# A Nanobody on an Arm DNA-Binding Domain Protein: Reading the Interface Residue by Residue

The surface covered here is a mixed one: an exposed strand with short loops beside it, flanked by a helical face that carries small alanines, a leucine and several charged side chains. It belongs to an Arm DNA-binding domain-containing protein from Tannerellaceae, and the binder is a nanobody. All structures and all changes in binding described below are computed predictions; nothing was measured at the bench.

Target sequence: MKSTFSVIFYLKRQVVKKDGTVSVMGRITVDGSQTQFSCKLTVDPKLWDTKGGRVTGKSTAALEANRLLVDAHTHQQALSGNHGA

Starting nanobody sequence: EVQLVESGGGLVQPGGSLRLSCAASGRTSSLFSMAWFRQAPGQEREFVAGIILSVGRTLYADSVRGRFTNSRDNSKNTLYLQMNSLRAEDTAVYYCAAAPEFNVNTAYSAEGYDYWGQGTLVTVSS

Predicted starting complex, target first:
């Protein structure tokens, strides 16, 4: 069986900033071991799709945020050493 | 602590070009996004162009798309705004701004940015 790799994105709801936004975090799981990282994004929690792990809506900022989440996923997949796997 | 210093403003004719620079210093490795804003007399600061530093992705206000280009040098310490096909409506004080995060709620408003330069005046006049 191949080694496993996943990334999910979630809100750090324990810490709400003064403007009411919350930081987006990533969680990497590799063969059962987890690490977490900041996506360097903050978002209004009302605009977060928890099941999909993404920002809702079609504003330019939301689209750019979702592109950043895709880029973060791709970057983490590359760091897992999955070249040619 | 981050300091931002703009330069390159001046007087230019309609249709002309200018290149603005924003030199960042201090703890610049903490920065995630930078942007240009402008303020004409009697108006609020308006977003002009932004860049997400990790990927070099640029964002533009509709009023400048196709005429202005946001870019950064290899060191990530200087942000440029190349302004082409300038119009009288582009006359404003231009400000460089920076933040350690991208705030989806306020990315296009001054509230989304923590650090600001002093501004550089661009005047577009015949």

Residues are numbered sequentially along each chain as shown, not by an antibody scheme. In the starting model, the binder's CDR3 does much of the work. F102 and V104 form backbone hydrogen bonds with the target strand around T42, while their side chains reach the target's A61. N103 hydrogen-bonds to the target's D19 and T42, E101 forms a salt bridge with K17, N105 rests on T21, and Y108 covers T60 and A61. From CDR2, R57 forms salt bridges with the target's E64 and D71, and I52 and L59 sit nearby. From CDR1, F32 covers K40 and L68. Each candidate below is compared with the working design, and replaces it only if it is predicted to bind better.

1. The first candidate combines R57L in CDR2 with P100K in CDR3. Predicted affinity after R57L and P100K stands far below that of the working design, which is kept. R57 had paired with the target's E64 and D71, while P100 made only slight contact with K40. The model finds no dependable placement for the new pair. Leucine cannot replace arginine's charge, and a lysine near K40 adds like charge; either could contribute, and the pair does not separate them.

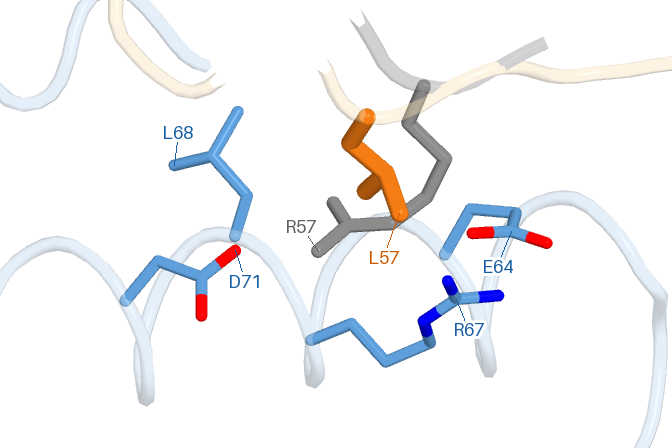
Close-up of R57L, with the old side chain in gray, the new one in orange and the target's E64, R67, L68 and D71 in blue. Throughout, dashed lines are the polar contacts of just the one model drawn; the text follows the consensus of the predictions, so the two can differ.

2. The next candidate joins R57L to N103D in CDR3. Predicted scoring of R57L with N103D against the target places it far below the working design, which stays as it was. Beforehand, R57 held its two acidic partners and N103 hydrogen-bonded to the target's D19 and T42. No reliable bound arrangement emerges afterward. A likely factor is charge, since the candidate loses a positive group beside acids and gains a negative one near D19, but the two effects cannot be told apart.

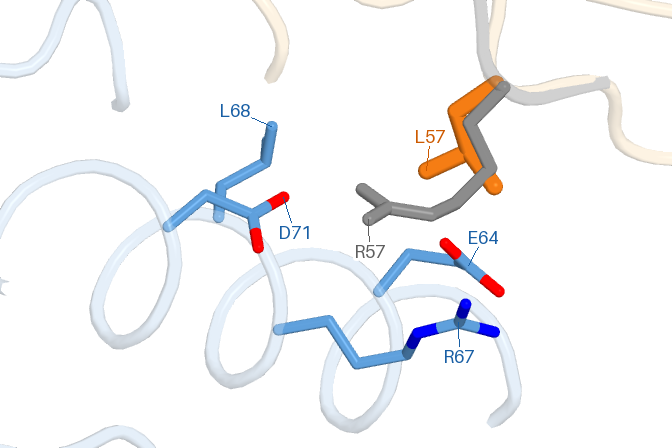
Close-up of R57L, laid onto the earlier design's pose, with the target's E64, R67, L68 and D71.

3. Here a single mutation, V104L, falls in the middle of CDR3. Binding was evaluated computationally for V104L, which is predicted to hurt binding badly, so the working design does not change. V104 bonds through its backbone to T42 and packs its small side chain against the target's V43 and A61. With leucine the complex is no longer modelled with confidence. The side chain is still greasy but larger, so a shortage of room is a reasonable inference.

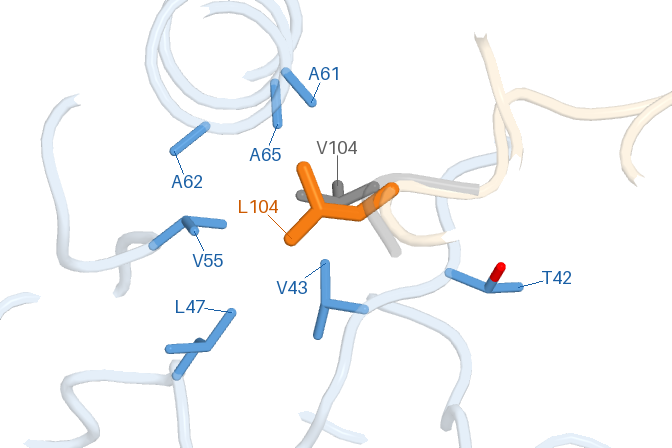
Close-up of V104L, with the target's T42, V43, L47, V55, A61, A62 and A65.

4. This candidate carries F32D in CDR1 and V55K in CDR2. Introducing F32D and V55K is predicted to lower binding to the target by a wide margin, and neither is adopted. F32 had lain against the target's K40 and L68, and V55 had only grazed L68 and D71. The new contacts cannot be read with any certainty. Aspartate offers no greasy surface to L68, which may matter, though the share owed to each mutation is unknown.

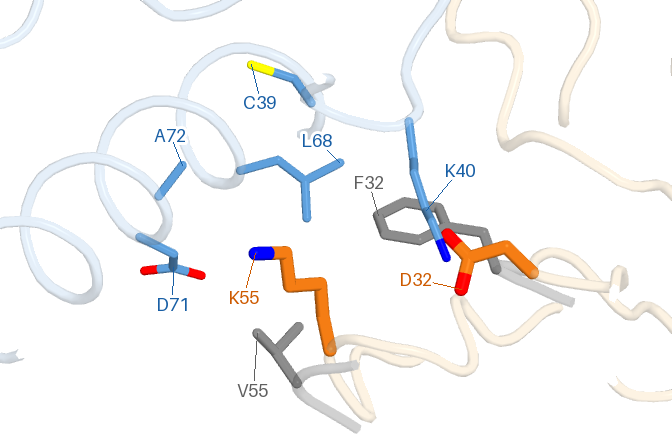
Close-up of F32D and V55K, with the target's C39, K40, L68, D71 and A72.

5. The mutation N105F lies toward the far end of the CDR3 contact region. Predicted affinity after N105F stands far below that of the working design, which is retained. N105 is a modest polar residue resting on the target's T21. Phenylalanine leaves the model without a trustworthy pose. Its bulk and lack of polar groups probably suit this polar spot poorly.

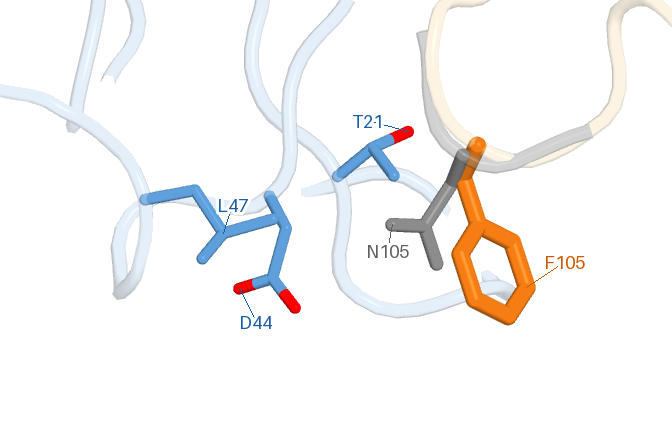
Close-up of N105F, with the target's T21, D44 and L47.

6. At the center of CDR3, the candidate is F102Q. Computed scoring of F102Q against the target places it far below the working design, and F102 remains. This phenylalanine packs on the target's L41, A61 and E64, while its backbone hydrogen-bonds with K40 and T42. With glutamine, the predicted complex loses its definition. A polar side chain is presumably a weak substitute for an aromatic ring beside L41 and A61.

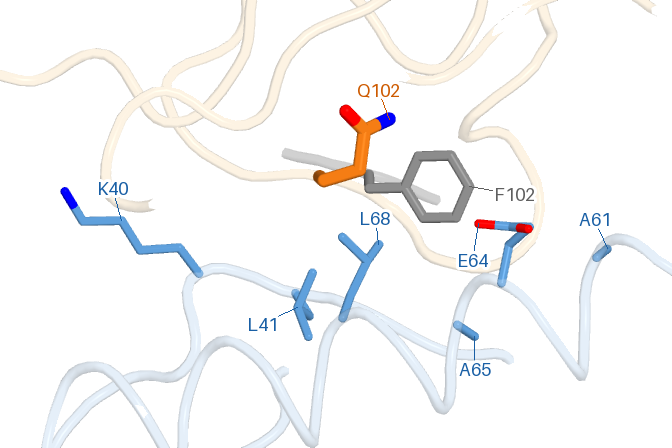
Close-up of F102Q, with the target's K40, L41, A61, E64, A65 and L68.

7. Position 105 returns with N105T. Binding was evaluated computationally for N105T, which is predicted to help binding, and the mutation joins the working design. N105 had touched only the target's T21. T105 packs on T21 and D44, and its side chain hydrogen-bonds to the backbone of D44; elsewhere, the binder's L59 now reaches T60. A small side chain that can still hydrogen-bond seems to fit here.

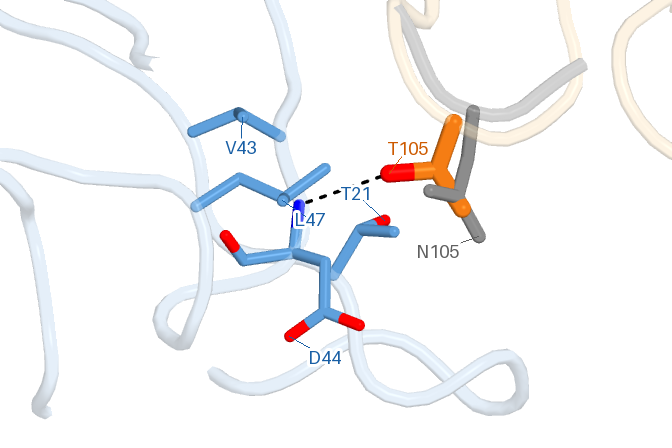
Close-up of N105T, with the target's T21, V43, D44 and L47.

8. Two mutations come together, L59R in CDR2 and N103D in CDR3. Introducing L59R and N103D is predicted to raise binding to the target, and the working design now holds both along with N105T. The contacts do not readily explain this. R59 has no steady partner where L59 had packed on T60, and D103 keeps its bond to T42 but sits near the like-charged D19. F102 and Y108 gain packing on E64 and T60, while V55, E101 and T105 each lose a contact. The gain belongs to the pair, not to either member.

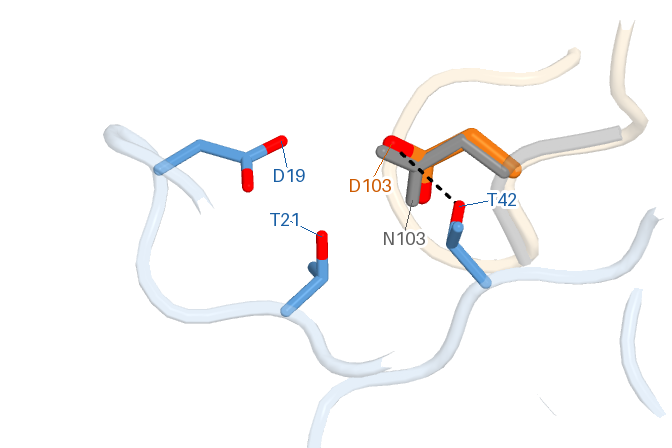
Close-up of N103D, with the target's D19, T21 and T42.

9. The candidate pairs V55A in CDR2 with T105D in CDR3. Predicted affinity after V55A and T105D stands far below that of the working design, which keeps V55 and T105. V55 had packed on the target's D71, and alanine hardly reaches it. D105 packs on T21 but brings its negative charge close to D44. That repulsion is a plausible cause, although the smaller residue at 55 may also contribute.

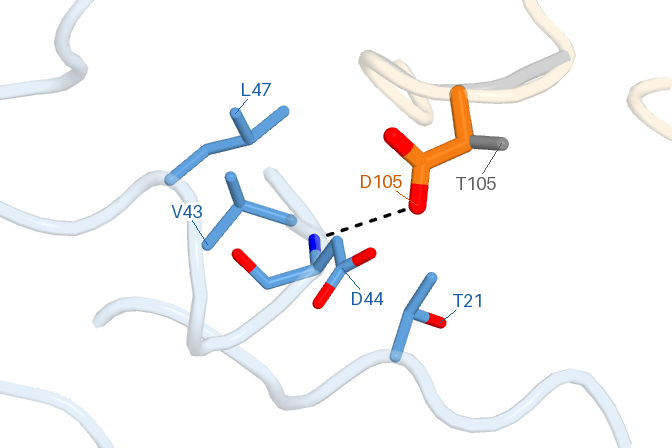
Close-up of T105D, with the target's T21, V43, D44 and L47.

10. Only position 103 changes in this candidate, D103Y. Predicted scoring of D103Y against the target places it far below the working design, so D103 stays. D103 had hydrogen-bonded to the target's T42 with D19's like charge nearby. Y103 escapes that charge and packs on T42, but the hydrogen bond is gone, and the neighboring F102 loses its packing on A61. The larger side chain may be disturbing its surroundings.

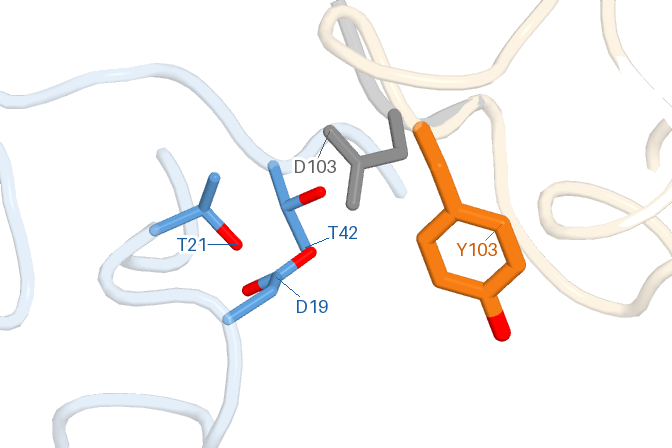
Close-up of D103Y, with the target's D19, T21 and T42.

11. Two adjacent CDR3 residues change in E101Q and F102A. Binding was evaluated computationally for this pair, which is predicted to hurt binding severely, and the working design is untouched. E101 had formed a salt bridge with the target's K17, and F102 had packed on L41, A61 and E64. No dependable pose remains. Glutamine gives up the charge and alanine most of the bulk, so either loss could be to blame.

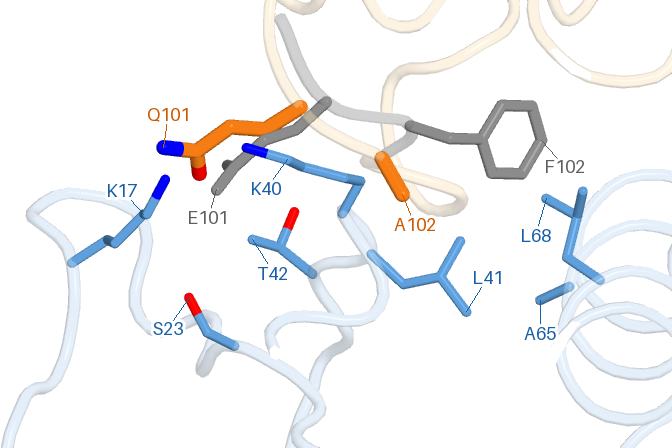
Close-up of E101Q and F102A, laid onto the earlier design's pose, with the target's K17, S23, K40, L41, T42, A65 and L68.

12. F102L exchanges one greasy side chain for another. Introducing F102L is predicted to lower binding to the target greatly, and the mutation is set aside. The original ring covers the target's L41, A61 and E64; with leucine, the model cannot place the complex confidently. Since leucine is also hydrophobic, the inference is that the size and flatness of the aromatic ring matter here, not greasiness alone.

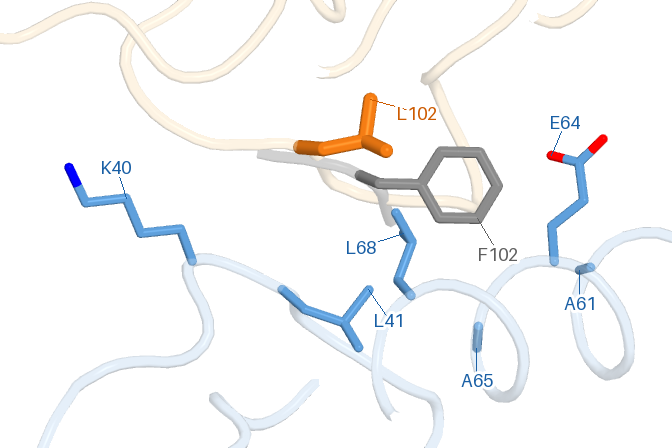
Close-up of F102L, with the target's K40, L41, A61, E64, A65 and L68.

13. The same position is now given a small polar residue, F102S. Predicted affinity after F102S stands far below that of the working design, which still carries F102. The packing on the target's L41, A61 and E64 has no assured replacement, as the bound pose itself becomes uncertain. Serine is probably too small and too polar to fill the ring's place.

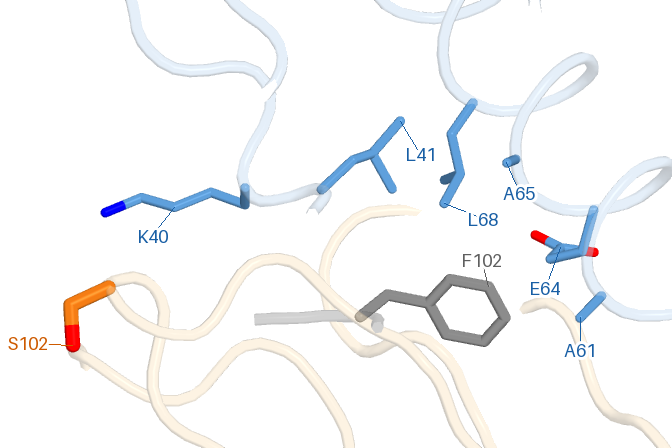
Close-up of F102S, laid onto the earlier design's pose, with the target's K40, L41, A61, E64, A65 and L68.

14. This candidate sets R57L beside D103N. Computed scoring of R57L with D103N against the target places it below the working design, by a clear but less drastic margin, and neither mutation is kept. L57 packs on the target's E64 and R67, but the salt bridges to E64 and D71 vanish. N103 hydrogen-bonds to both D19 and T42, and V104 gains contact with L41. The missing charge pairs are the likeliest cost, though the mutations were not separated.

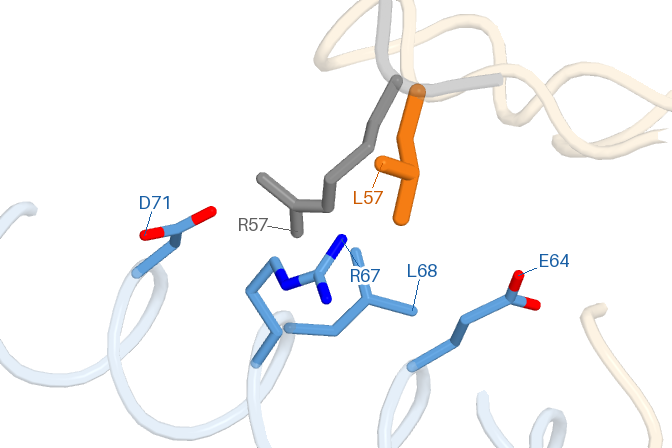
Close-up of R57L, with the target's E64, R67, L68 and D71.

15. Position 103 is next tried as D103H. Binding was evaluated computationally for D103H, which is predicted to help binding, so H103 enters the working design beside R59 and T105. D103 had bonded to the target's T42 under the like charge of D19. H103 keeps the bond to T42, adds packing on it, and no longer carries a negative charge. Keeping the bond while shedding the repulsion is a reasonable explanation.

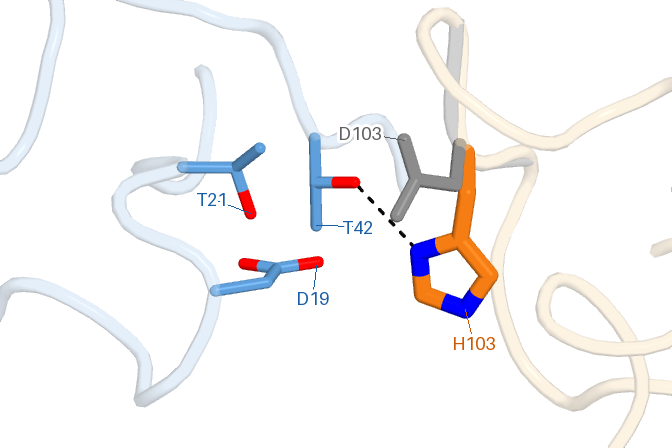
Close-up of D103H, with the target's D19, T21 and T42.

16. R57I and H103T are introduced together. Introducing R57I and H103T is predicted to lower binding to the target very substantially, and the working design keeps R57 and H103. R57 had its salt bridges to E64 and D71, and H103 its hydrogen bond and packing on T42. The model offers no firm pose for the replacements. Isoleucine cannot pair with the acids, which may be enough, but threonine's part is unresolved.

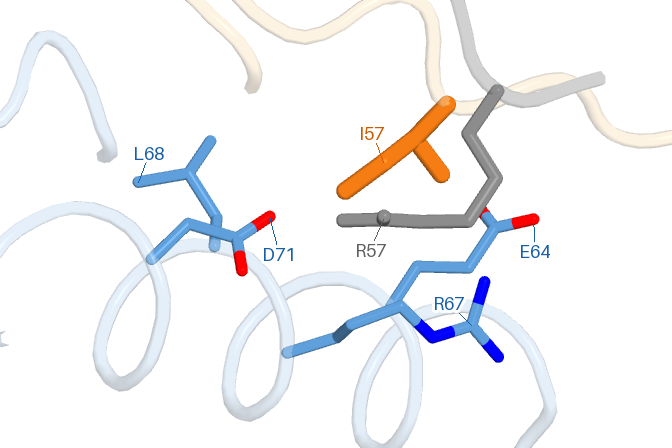
Close-up of R57I, with the target's E64, R67, L68 and D71.

17. In CDR1, the candidate is F32M. Predicted affinity after F32M stands far below that of the working design, and F32 is retained. M32 still packs on the target's K40 and L68, just as F32 did. The visible difference lies elsewhere: the binder's R57 loses its packing on R67 and its salt bridge with D71. Methionine lacks the aromatic ring, which may support the arrangement indirectly, but the contacts explain the size of the drop only in part.

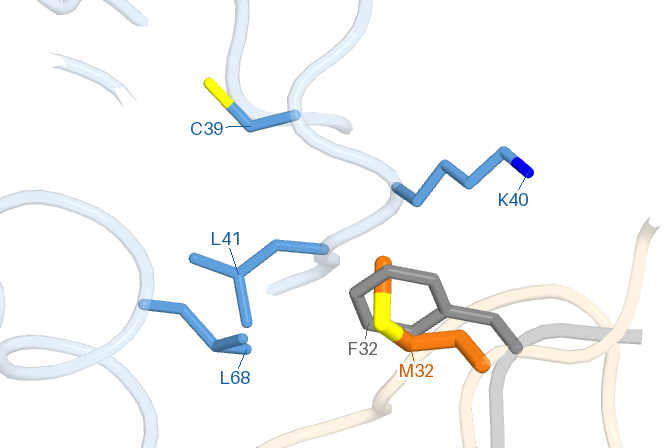
Close-up of F32M, with the target's C39, K40, L41 and L68.

18. V104I adds a little bulk in the middle of CDR3. Predicted scoring of V104I against the target places it far below the working design, which keeps valine. I104 retains the backbone bond to T42 and the packing on V43 and A61, and even adds V55 and A65. Meanwhile the binder's I52 loses E64, and F102 loses A61. The added size may displace its neighbors, so more contacts at one residue need not mean better predicted binding.

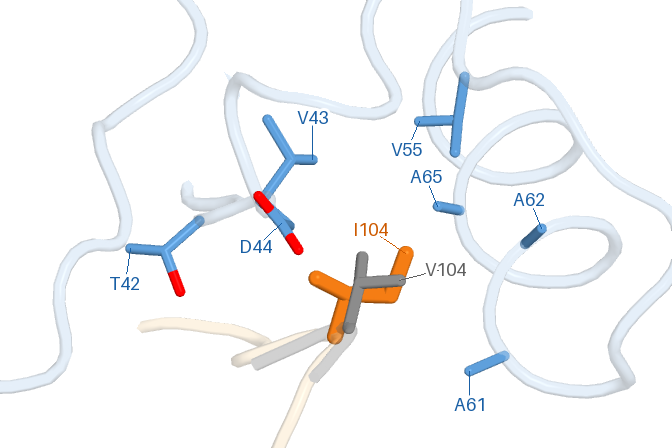
Close-up of V104I, with the target's T42, V43, D44, V55, A61, A62 and A65.

19. The last candidate makes R57L on its own. Binding was evaluated computationally for R57L, which is predicted to hurt binding badly, and it is not adopted. R57 had packed on the target's E64 and R67 and formed salt bridges with E64 and D71. L57 keeps only the packing on R67, and although the binder's R59 now touches E64, this does not compensate. With no second mutation involved, the loss of arginine's charge is the natural inference.

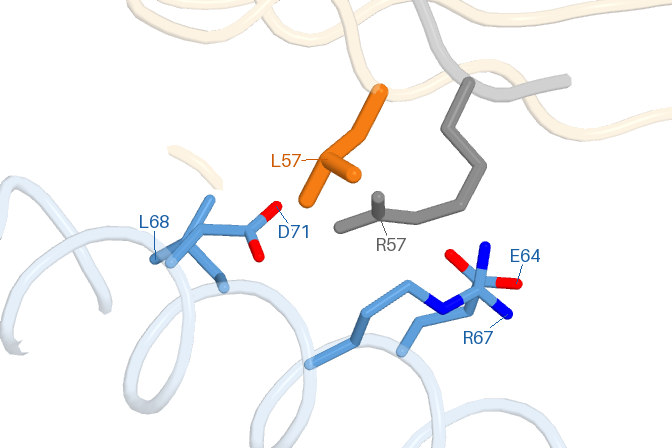
Close-up of R57L, with the target's E64, R67, L68 and D71.

The best design overall is therefore the one from the fifteenth candidate, carrying L59R, N103H and N105T relative to the start. It is predicted to bind far better than the starting nanobody, and its interface is modelled with confidence.

Final nanobody sequence: EVQLVESGGGLVQPGGSLRLSCAASGRTSSLFSMAWFRQAPGQEREFVAGIILSVGRTRYADSVRGRFTNSRDNSKNTLYLQMNSLRAEDTAVYYCAAAPEFHVTTAYSAEGYDYWGQGTLVTVSS

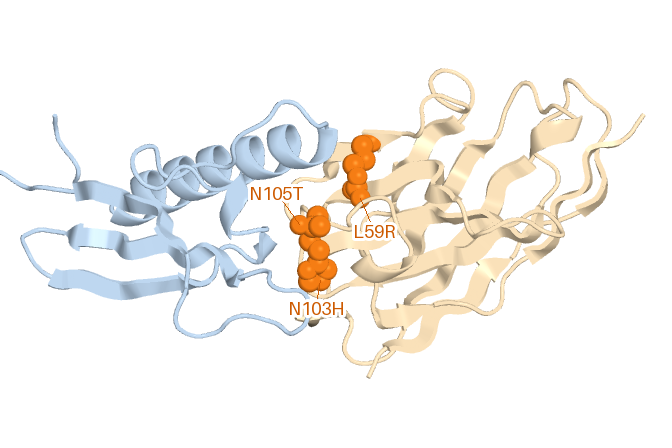
The whole final complex, with the target in pale blue, the binder in pale orange and the side chains that differ from the start as orange spheres.

What does this target want from a binder? The predictions favor an aromatic anchor at F102, against the target's L41, A61 and E64: glutamine, leucine and serine each fail there alone, and alanine fails alongside E101Q. They favor a compact valine at 104, where leucine and isoleucine both prove costly, and phenylalanine at 32, where even methionine falls short. At 57 they favor a positive charge facing E64 and D71; leucine alone loses heavily, and every pair that removes the arginine also loses.

Near T42, position 103 appears to need a side chain that keeps the hydrogen bond without excess bulk or negative charge. Histidine does best, tyrosine does poorly, and aspartate was an advance only in company with L59R, so its own merit is unclear. At 105, small and polar threonine is preferred to asparagine, while phenylalanine is disfavored; aspartate, near D44, also looks unwise, though it was tried only with V55A. The value of R59 remains open, as do the separate roles of E101, I52 and Y108, which were never changed alone or, for the last two, at all. On these predictions, the things to avoid are losing the positive charge beside the acidic helix, enlarging the snug valine, and trading the aromatic anchors for smaller or polar side chains.